The starting design is an antibody Fv set against a bacterial arsenate reductase, with its heavy-chain CDR-H2 supplying much of the contact. All structures and binding outcomes here are computed, and none comes from an experiment.

Target: MLTVYGISNCDTIKKTLNWLKSNQMEFLFHDYKKQGVSRETIENWLSQTDWTTLVNKAGTTFKALSDEQKAAIVDSQSALELMLEKPSLIKRPVIENSGKIVKIGWKPEGL

Starting design, numbered sequentially along each chain: VH: EVQLQQSGPELVKPGASVKVSCKASGYTINDSVIYWVKQNHGESLEWIAYILPPFDKSFYNQKFQGKATVTLDKSSSTAFMHLNSLTSEDSAVYYCARGKDPLDFWGQGTLVTVSA VL: QAVVTQESALTTSPGETVTLTCRSSTGAVMESNGVNWVQEKPDHLFSGLIGVSGKRAPGVPARFSGSLTGDKAVLTITGAQTEDEAIYFCALVYKNHRVFGGGTKLTVL

In silico complex, binder last:
Amino acid sequence: MLTVYGISNCDTIKKTLNWLKSNQMEFLFHDYKKQGVSRETIENWLSQTDWTTLVNKAGTTFKALSDEQKAAIVDSQSALELMLEKPSLIKRPVIENSGKIVKIGWKPEGL
Amino acid sequence: EVQLQQSGPELVKPGASVKVSCKASGYTINDSVIYWVKQNHGESLEWIAYILPPFDKSFYNQKFQGKATVTLDKSSSTAFMHLNSLTSEDSAVYYCARGKDPLDFWGQGTLVTVSA
Amino acid sequence: QAVVTQESALTTSPGETVTLTCRSSTGAVMESNGVNWVQEKPDHLFSGLIGVSGKRAPGVPARFSGSLTGDKAVLTITGAQTEDEAIYFCALVYKNHRVFGGGTKLTVL
Repeated sequence: MLTVYGISNCDTIKKTLNWLKSNQMEFLFHDYKKQGVSRETIENWLSQTDWTTLVNKAGTTFKALSDEQKAAIVDSQSALELMLEKPSLIKRPVIENSGKIVKIGWKPEGL
Repeated sequence: EVQLQQSGPELVKPGASVKVSCKASGYTINDSVIYWVKQNHGESLEWIAYILPPFDKSFYNQKFQGKATVTLDKSSSTAFMHLNSLTSEDSAVYYCARGKDPLDFWGQGTLVTVSA
Repeated sequence: QAVVTQESALTTSPGETVTLTCRSSTGAVMESNGVNWVQEKPDHLFSGLIGVSGKRAPGVPARFSGSLTGDKAVLTITGAQTEDEAIYFCALVYKNHRVFGGGTKLTVL
């Protein structure tokens, strides 16, 4: 089962979901903003990839962090706590298949 | 025009391997799922695997796990299917197909014959 | 595990309307099953006919239509022609698995 994590009003997410639909792929959508994200979910991702791959340093949420907050993110545990507090810091989409990461931070081409 | 051009027929011995190619043209390869299908004895069809090009991921029918490996070379717009440890039961025609609105365009098929 | 069932053979005449059916062992065929109809003409020439929501593939004549009727998917050929003699497969999707029916051999006499 494919699960797409992101924010529903994001243009990249809309394009991602439309690509899956146009290819008749069954999926679940998880909206970070409406549903948050559980500690268990982020811990599962951190077991598969480095925290620097998950955190969106180019986004407005990261840029709005204080210098103290930015300096506090030094390992997976500190990144975990910040992503729990501010899910918009997580790259989007995160796509998993039955708990295994398929893709992080994808922009659909030609759509 | 959309085309899927497959490699030619293969005649091989039991235990050998084959690699079937499928060159896509006439569309952007990232736009569609690519399916691999087996036609048994010229009649029944079984899907083998599919490739999600934007994600660089392939998914397999459990029946073909360990038998088939599918890959995609985006620079040449060519999908590949590798079949290993061939037996007479693997003798079939193999197709690639585009799954944009599933299975709309098919390759011409590749006959694989496994003969002692 | 799902089995997709089609008539093994049907015979029709030019100008007649013929209906091919596609049934699922898991229950009624739903739009979410992503119904697809594929034609195999002689010499292993496969092409798509009808995709999701009954959409015809490019170049497919208007006499071909697809629908969901009762428990099953249906391919209708309105005014069959001799060139429609072929094998017709349906394919259904179950949790991203594709399952083909056994195919219907249509003879047009």

Heavy-chain V33, L52, P54 and F55 gather around the target's helical W19, while CDR-H1 hydrogen bonds to W19 and N23. Heavy-chain K57 and F59 reach the target's strands, and the light chain meets its Q24–E26 loop.

Trial 1 substitutes V to L at heavy-chain position 33, where valine packs against target W19, N23 and M25 and its backbone hydrogen bonds to N23. The variant is predicted to bind worse. No reliable pose emerges, though leucine may be too long for this spot.

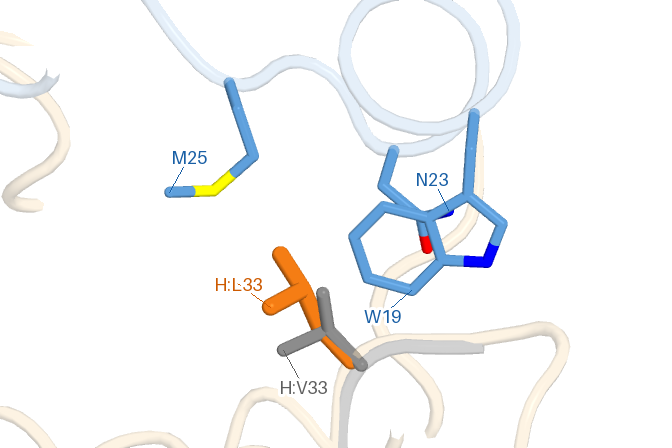
Heavy-chain V to L at position 33, with the old side chain gray, the new one orange and target W19, N23 and M25 blue. These views use one predicted model apiece and draw its polar contacts as dashes; the description keeps to bonds found in a majority of the models.

Trial 2 tries S to T at heavy-chain position 32, a serine that only grazes target W19 and N23. Predicted affinity falls sharply. The pose is uncertain, so crowding by the added methyl is only a guess.

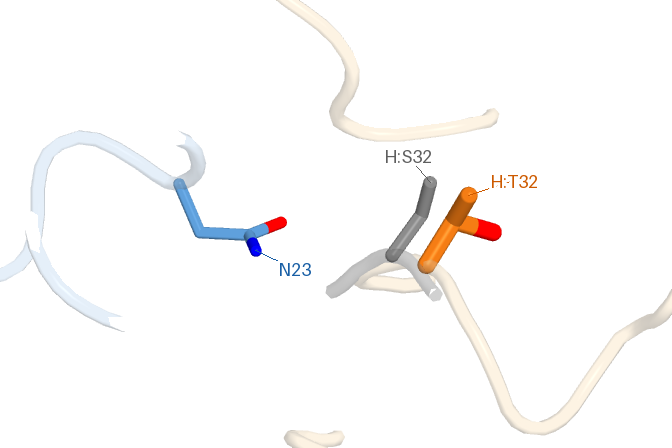
Heavy-chain S to T at position 32, overlaid on the baseline pose, with target N23.

In trial 3, the substitution is Y to H at light-chain position 94, which has no lasting target contact. It is expected to hurt considerably. The complex cannot be placed with confidence, and contacts offer no explanation.

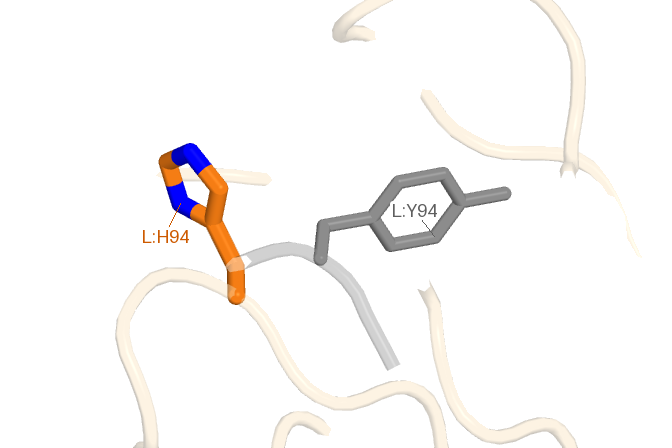
Light-chain Y to H at position 94, with no target residue near enough to draw.

Trial 4 makes S to K at light-chain position 32, also without stable target contact. This is predicted to strengthen binding and enters the baseline. Lysine finds no steady partner either, leaving the gain unexplained.

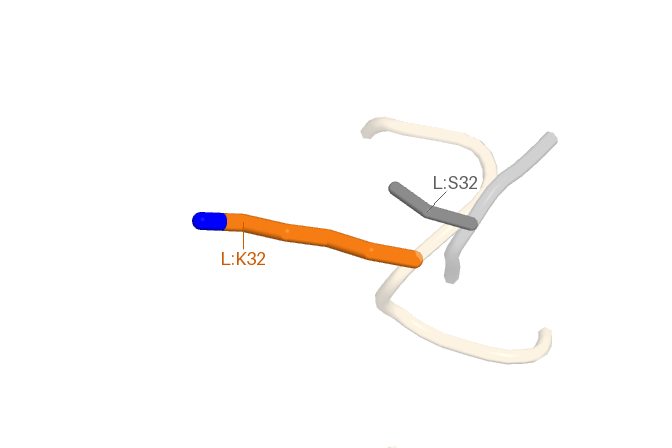
Light-chain S to K at position 32, with no target residue near enough to draw.

Trial 5 substitutes K to L at heavy-chain position 57, where lysine lies against target V102. Predicted affinity rises substantially, and leucine is carried forward. It packs on both V102 and K103. Heavy-chain N30 gains a hydrogen bond to the target's E109 backbone, P54 reaches target L111, and the F55 backbone bonds to target K103. Leucine probably suits the nonpolar parts of this strand while removing a positive charge near K103.

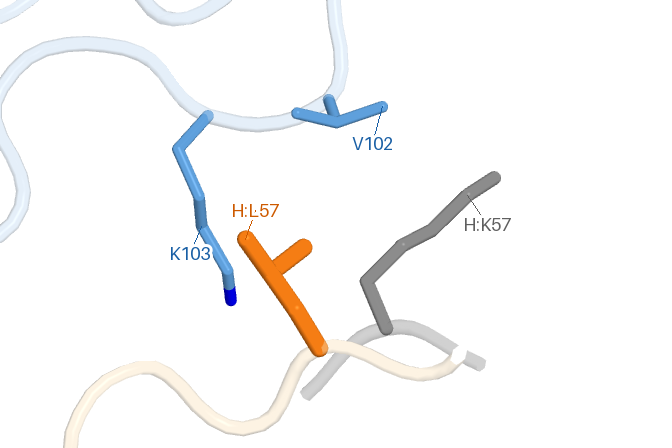
Heavy-chain K to L at position 57, with target V102 and K103.

Trial 6 tests D to V at heavy-chain position 31, whose backbone hydrogen bonds to target N23. The variant is predicted to bind much worse. It yields no dependable pose, but a beta-branched, nonpolar residue might disturb the loop that presents this bond.

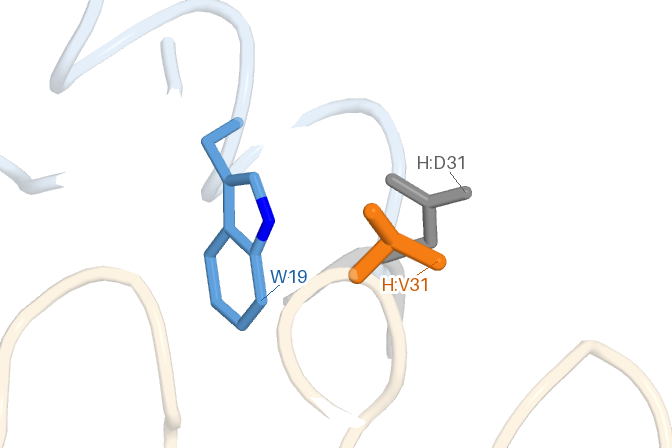
Heavy-chain D to V at position 31, overlaid on the baseline pose, with target W19.

Trial 7 pairs V to P at light-chain position 93 with Y to R at light-chain position 94, neither in steady contact with the target. The pair is expected to help, and both join the baseline. The new residues also lack steady contacts, although heavy-chain K100 now packs on target N23. An indirect effect on loop shape is plausible, and neither substitution can be credited alone.

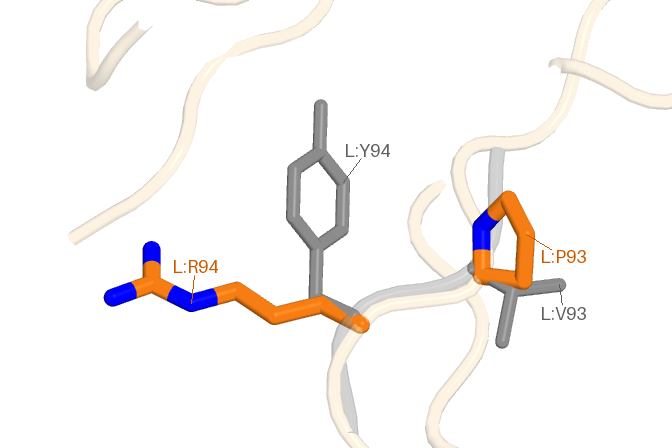
Light-chain V to P at position 93 and Y to R at position 94, with no target residue near enough to draw.

In trial 8, Y to R at heavy-chain position 50 replaces a ring resting on target M25. This is predicted to weaken binding. Arginine still meets M25, but heavy-chain P54 and F55 lose target P108, and P54 loses its backbone bond with target E109. An aromatic ring likely suits methionine better than a flexible, charged side chain.

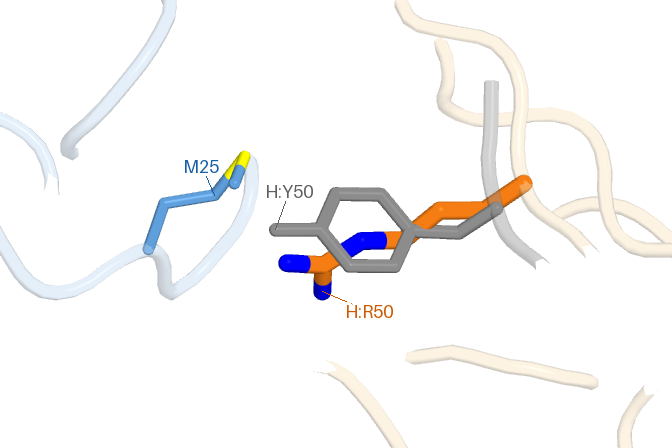
Heavy-chain Y to R at position 50, with target M25.

Trial 9 combines Y to R at heavy-chain position 50 with F to Y at heavy-chain position 59. The original rings pack on target M25 and on target L2 and N97, respectively. The combination scores far below the baseline. R50 only brushes the target, and Y59 hydrogen bonds to N97 but no longer packs on L2. Since arginine alone costs less, the hydroxyl probably adds to the penalty despite its new bond.

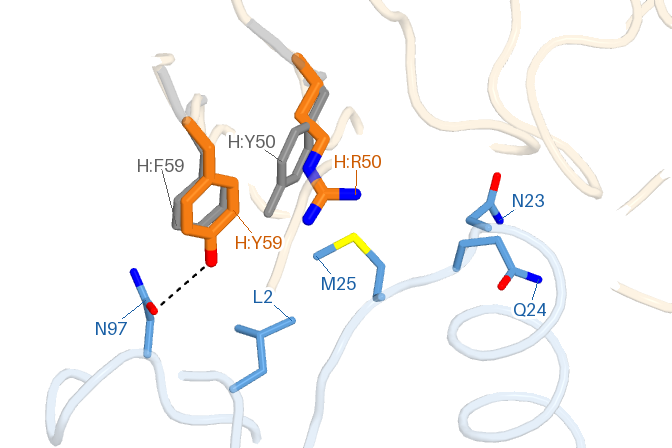
Heavy-chain Y to R at position 50 and F to Y at position 59, with the old binder overlaid on the new pose, beside target L2, N23, Q24, M25 and N97.

Trial 10 substitutes L to F at heavy-chain position 52, which sits against target W19 and M25. Predicted affinity drops steeply. The ring additionally reaches target L20 and N23, but the pose shifts and heavy-chain N30 and D31 lose their hydrogen bonds. The extra bulk seems to push CDR-H1 out of register.

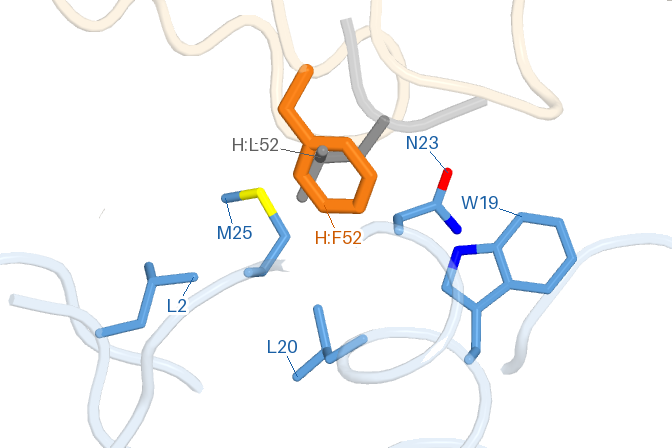
Heavy-chain L to F at position 52, with target L2, W19, L20, N23 and M25.

Trial 11 tries G to Q at heavy-chain position 99, in CDR-H3 and scarcely touching target N23. The substitution is expected to hurt. Glutamine makes no firmer contact, while heavy-chain P54 loses target P108 and E109. The added side chain may nudge the neighboring loops without contributing anything itself.

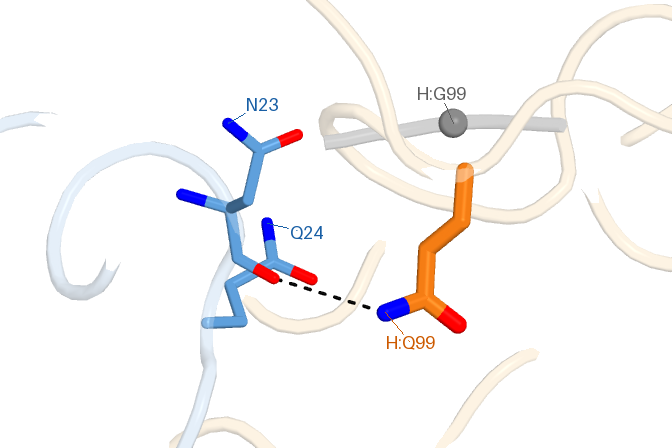
Heavy-chain G to Q at position 99, with target N23 and Q24.

Trial 12 makes F to T at heavy-chain position 59, replacing the ring on target L2 and N97. Much weaker binding is predicted. Threonine only skims N97, and heavy-chain D56 and L57 lose target W106 and K103, respectively. Together with trial 9, this suggests a preference for a large, wholly nonpolar side chain.

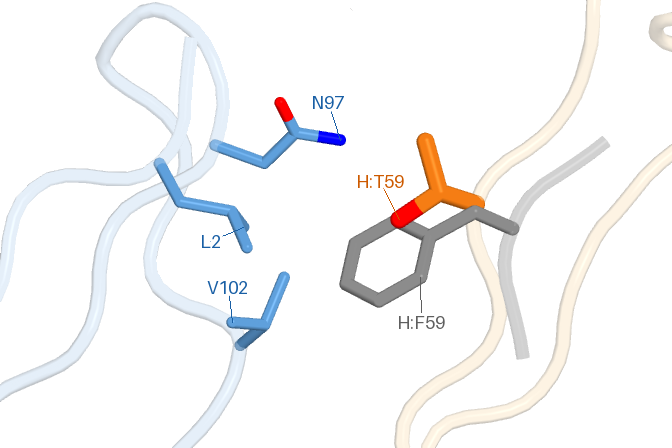
Heavy-chain F to T at position 59, with target L2, N97 and V102.

Trial 13 joins L to P at heavy-chain position 52 with P to W at heavy-chain position 54. The leucine contacts target W19 and M25. The proline packs on target W19, P108 and L111 and hydrogen bonds through its backbone to W106 and E109. The variant scores well below the baseline. In a shifted pose, P52 keeps only M25, W54 lies across target W19, N23, M25 and W106, and heavy-chain N30 and D31 lose their hydrogen bonds. Moving a proline probably reshapes CDR-H2, though the two substitutions cannot be separated.

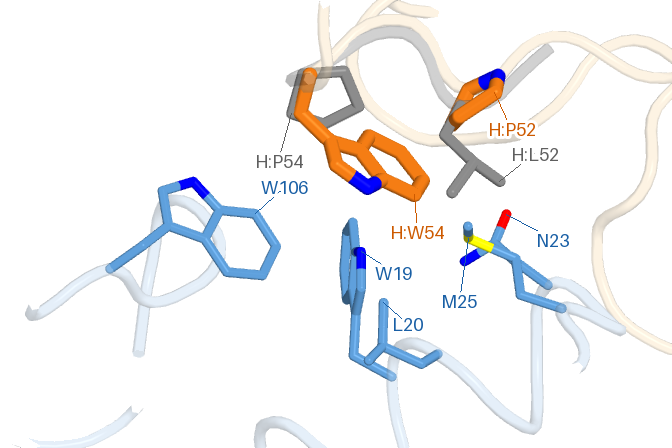
Heavy-chain L to P at position 52 and P to W at position 54, with the old binder overlaid on the new pose, beside target W19, L20, N23, M25 and W106.

Trial 14 tests L to S at heavy-chain position 57, where leucine covers target V102 and K103. Predicted affinity falls. Serine hardly reaches V102, and the backbone bonds from heavy-chain F55 to target K103 and from P54 to target E109 disappear. Removing the original lysine's charge is apparently not the whole story, and nonpolar packing seems to matter too.

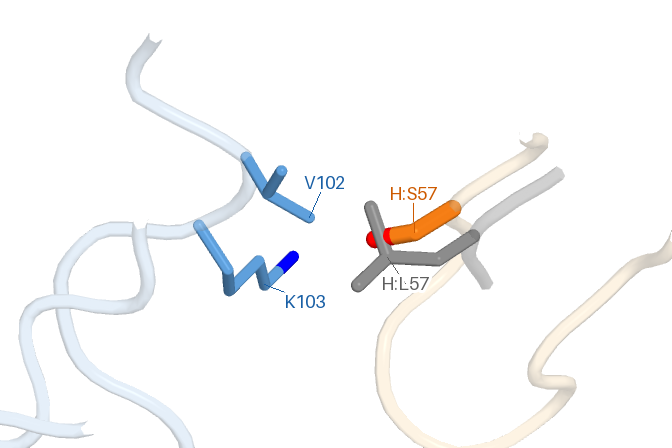
Heavy-chain L to S at position 57, with target V102 and K103.

Trial 15 couples N to D at heavy-chain position 30 with L to T at heavy-chain position 57. The asparagine hydrogen bonds to target W19 and the E109 backbone, and the leucine packs on target V102 and K103. The pair is predicted to weaken binding greatly. D30 keeps only the W19 bond, and T57 keeps only V102. Aspartate lacks asparagine's side-chain hydrogen donor and may repel E109, while threonine offers less nonpolar surface, so either could contribute.

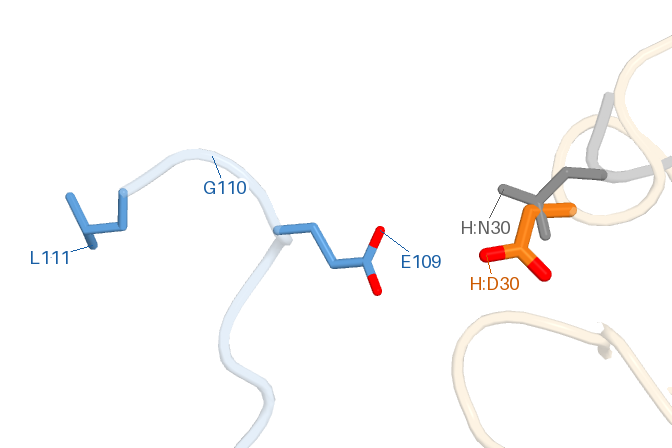
Heavy-chain N to D at position 30, with target E109, G110 and L111.

Trial 16 substitutes L to F at heavy-chain position 57, again replacing the contact with target V102 and K103. The variant is predicted to bind worse. The ring trades K103 for target N97, and the same backbone bonds vanish as with serine. Size and shape therefore appear to matter alongside hydrophobicity.

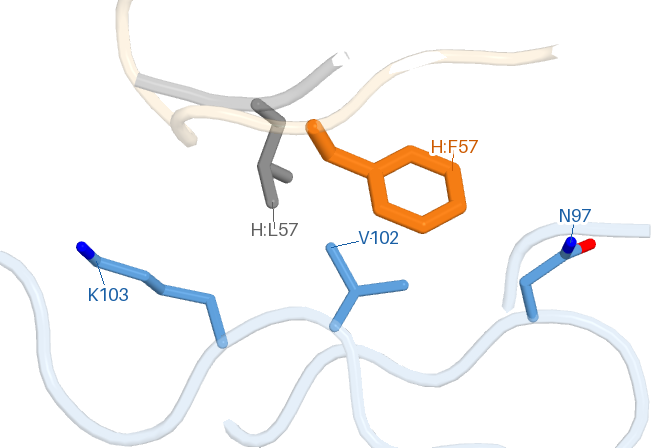
Heavy-chain L to F at position 57, with target N97, V102 and K103.

The best design comes from trial 7. It carries K to L at heavy-chain position 57 and, in the light chain, S to K at position 32, V to P at position 93 and Y to R at position 94. It is predicted to bind far better than the start, with a confidently modelled interface.

Final design: VH: EVQLQQSGPELVKPGASVKVSCKASGYTINDSVIYWVKQNHGESLEWIAYILPPFDLSFYNQKFQGKATVTLDKSSSTAFMHLNSLTSEDSAVYYCARGKDPLDFWGQGTLVTVSA VL: QAVVTQESALTTSPGETVTLTCRSSTGAVMEKNGVNWVQEKPDHLFSGLIGVSGKRAPGVPARFSGSLTGDKAVLTITGAQTEDEAIYFCALPRKNHRVFGGGTKLTVL

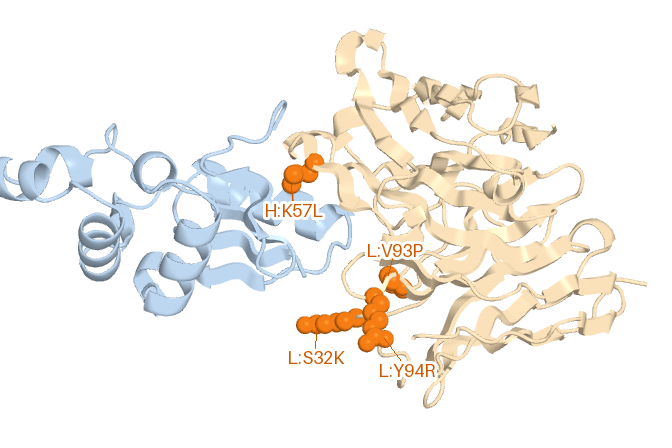
The final complex, with the target pale blue, the binder pale orange and side chains that differ from the start as orange spheres.

The predictions favor a closely fitted, largely nonpolar heavy-chain surface: V33, L52, P54 and F55 around target W19, Y50 on target M25, medium-sized aliphatic L57 on target V102 and K103, and aromatic F59 on target L2 and N97. Polar contacts frame this patch, with heavy-chain N30 and D31 bonding to the target's helix, and N30, the P54 backbone and a K74 salt bridge holding target E109. Light-chain N96 bonds to the target's E26 backbone, while light-chain K32 and the P93–R94 pair are favored without steady contact.

In the heavy chain, the predictions argue against extra bulk at positions 32, 33, 52 and 99, valine at 31, arginine at 50, and small polar residues at 57 or 59. Lysine or phenylalanine at heavy-chain 57 and histidine at light-chain 94 are also disfavored. New contacts tend not to pay when they cost the CDR-H1 hydrogen bonds or the hold on the target's P108–E109 loop.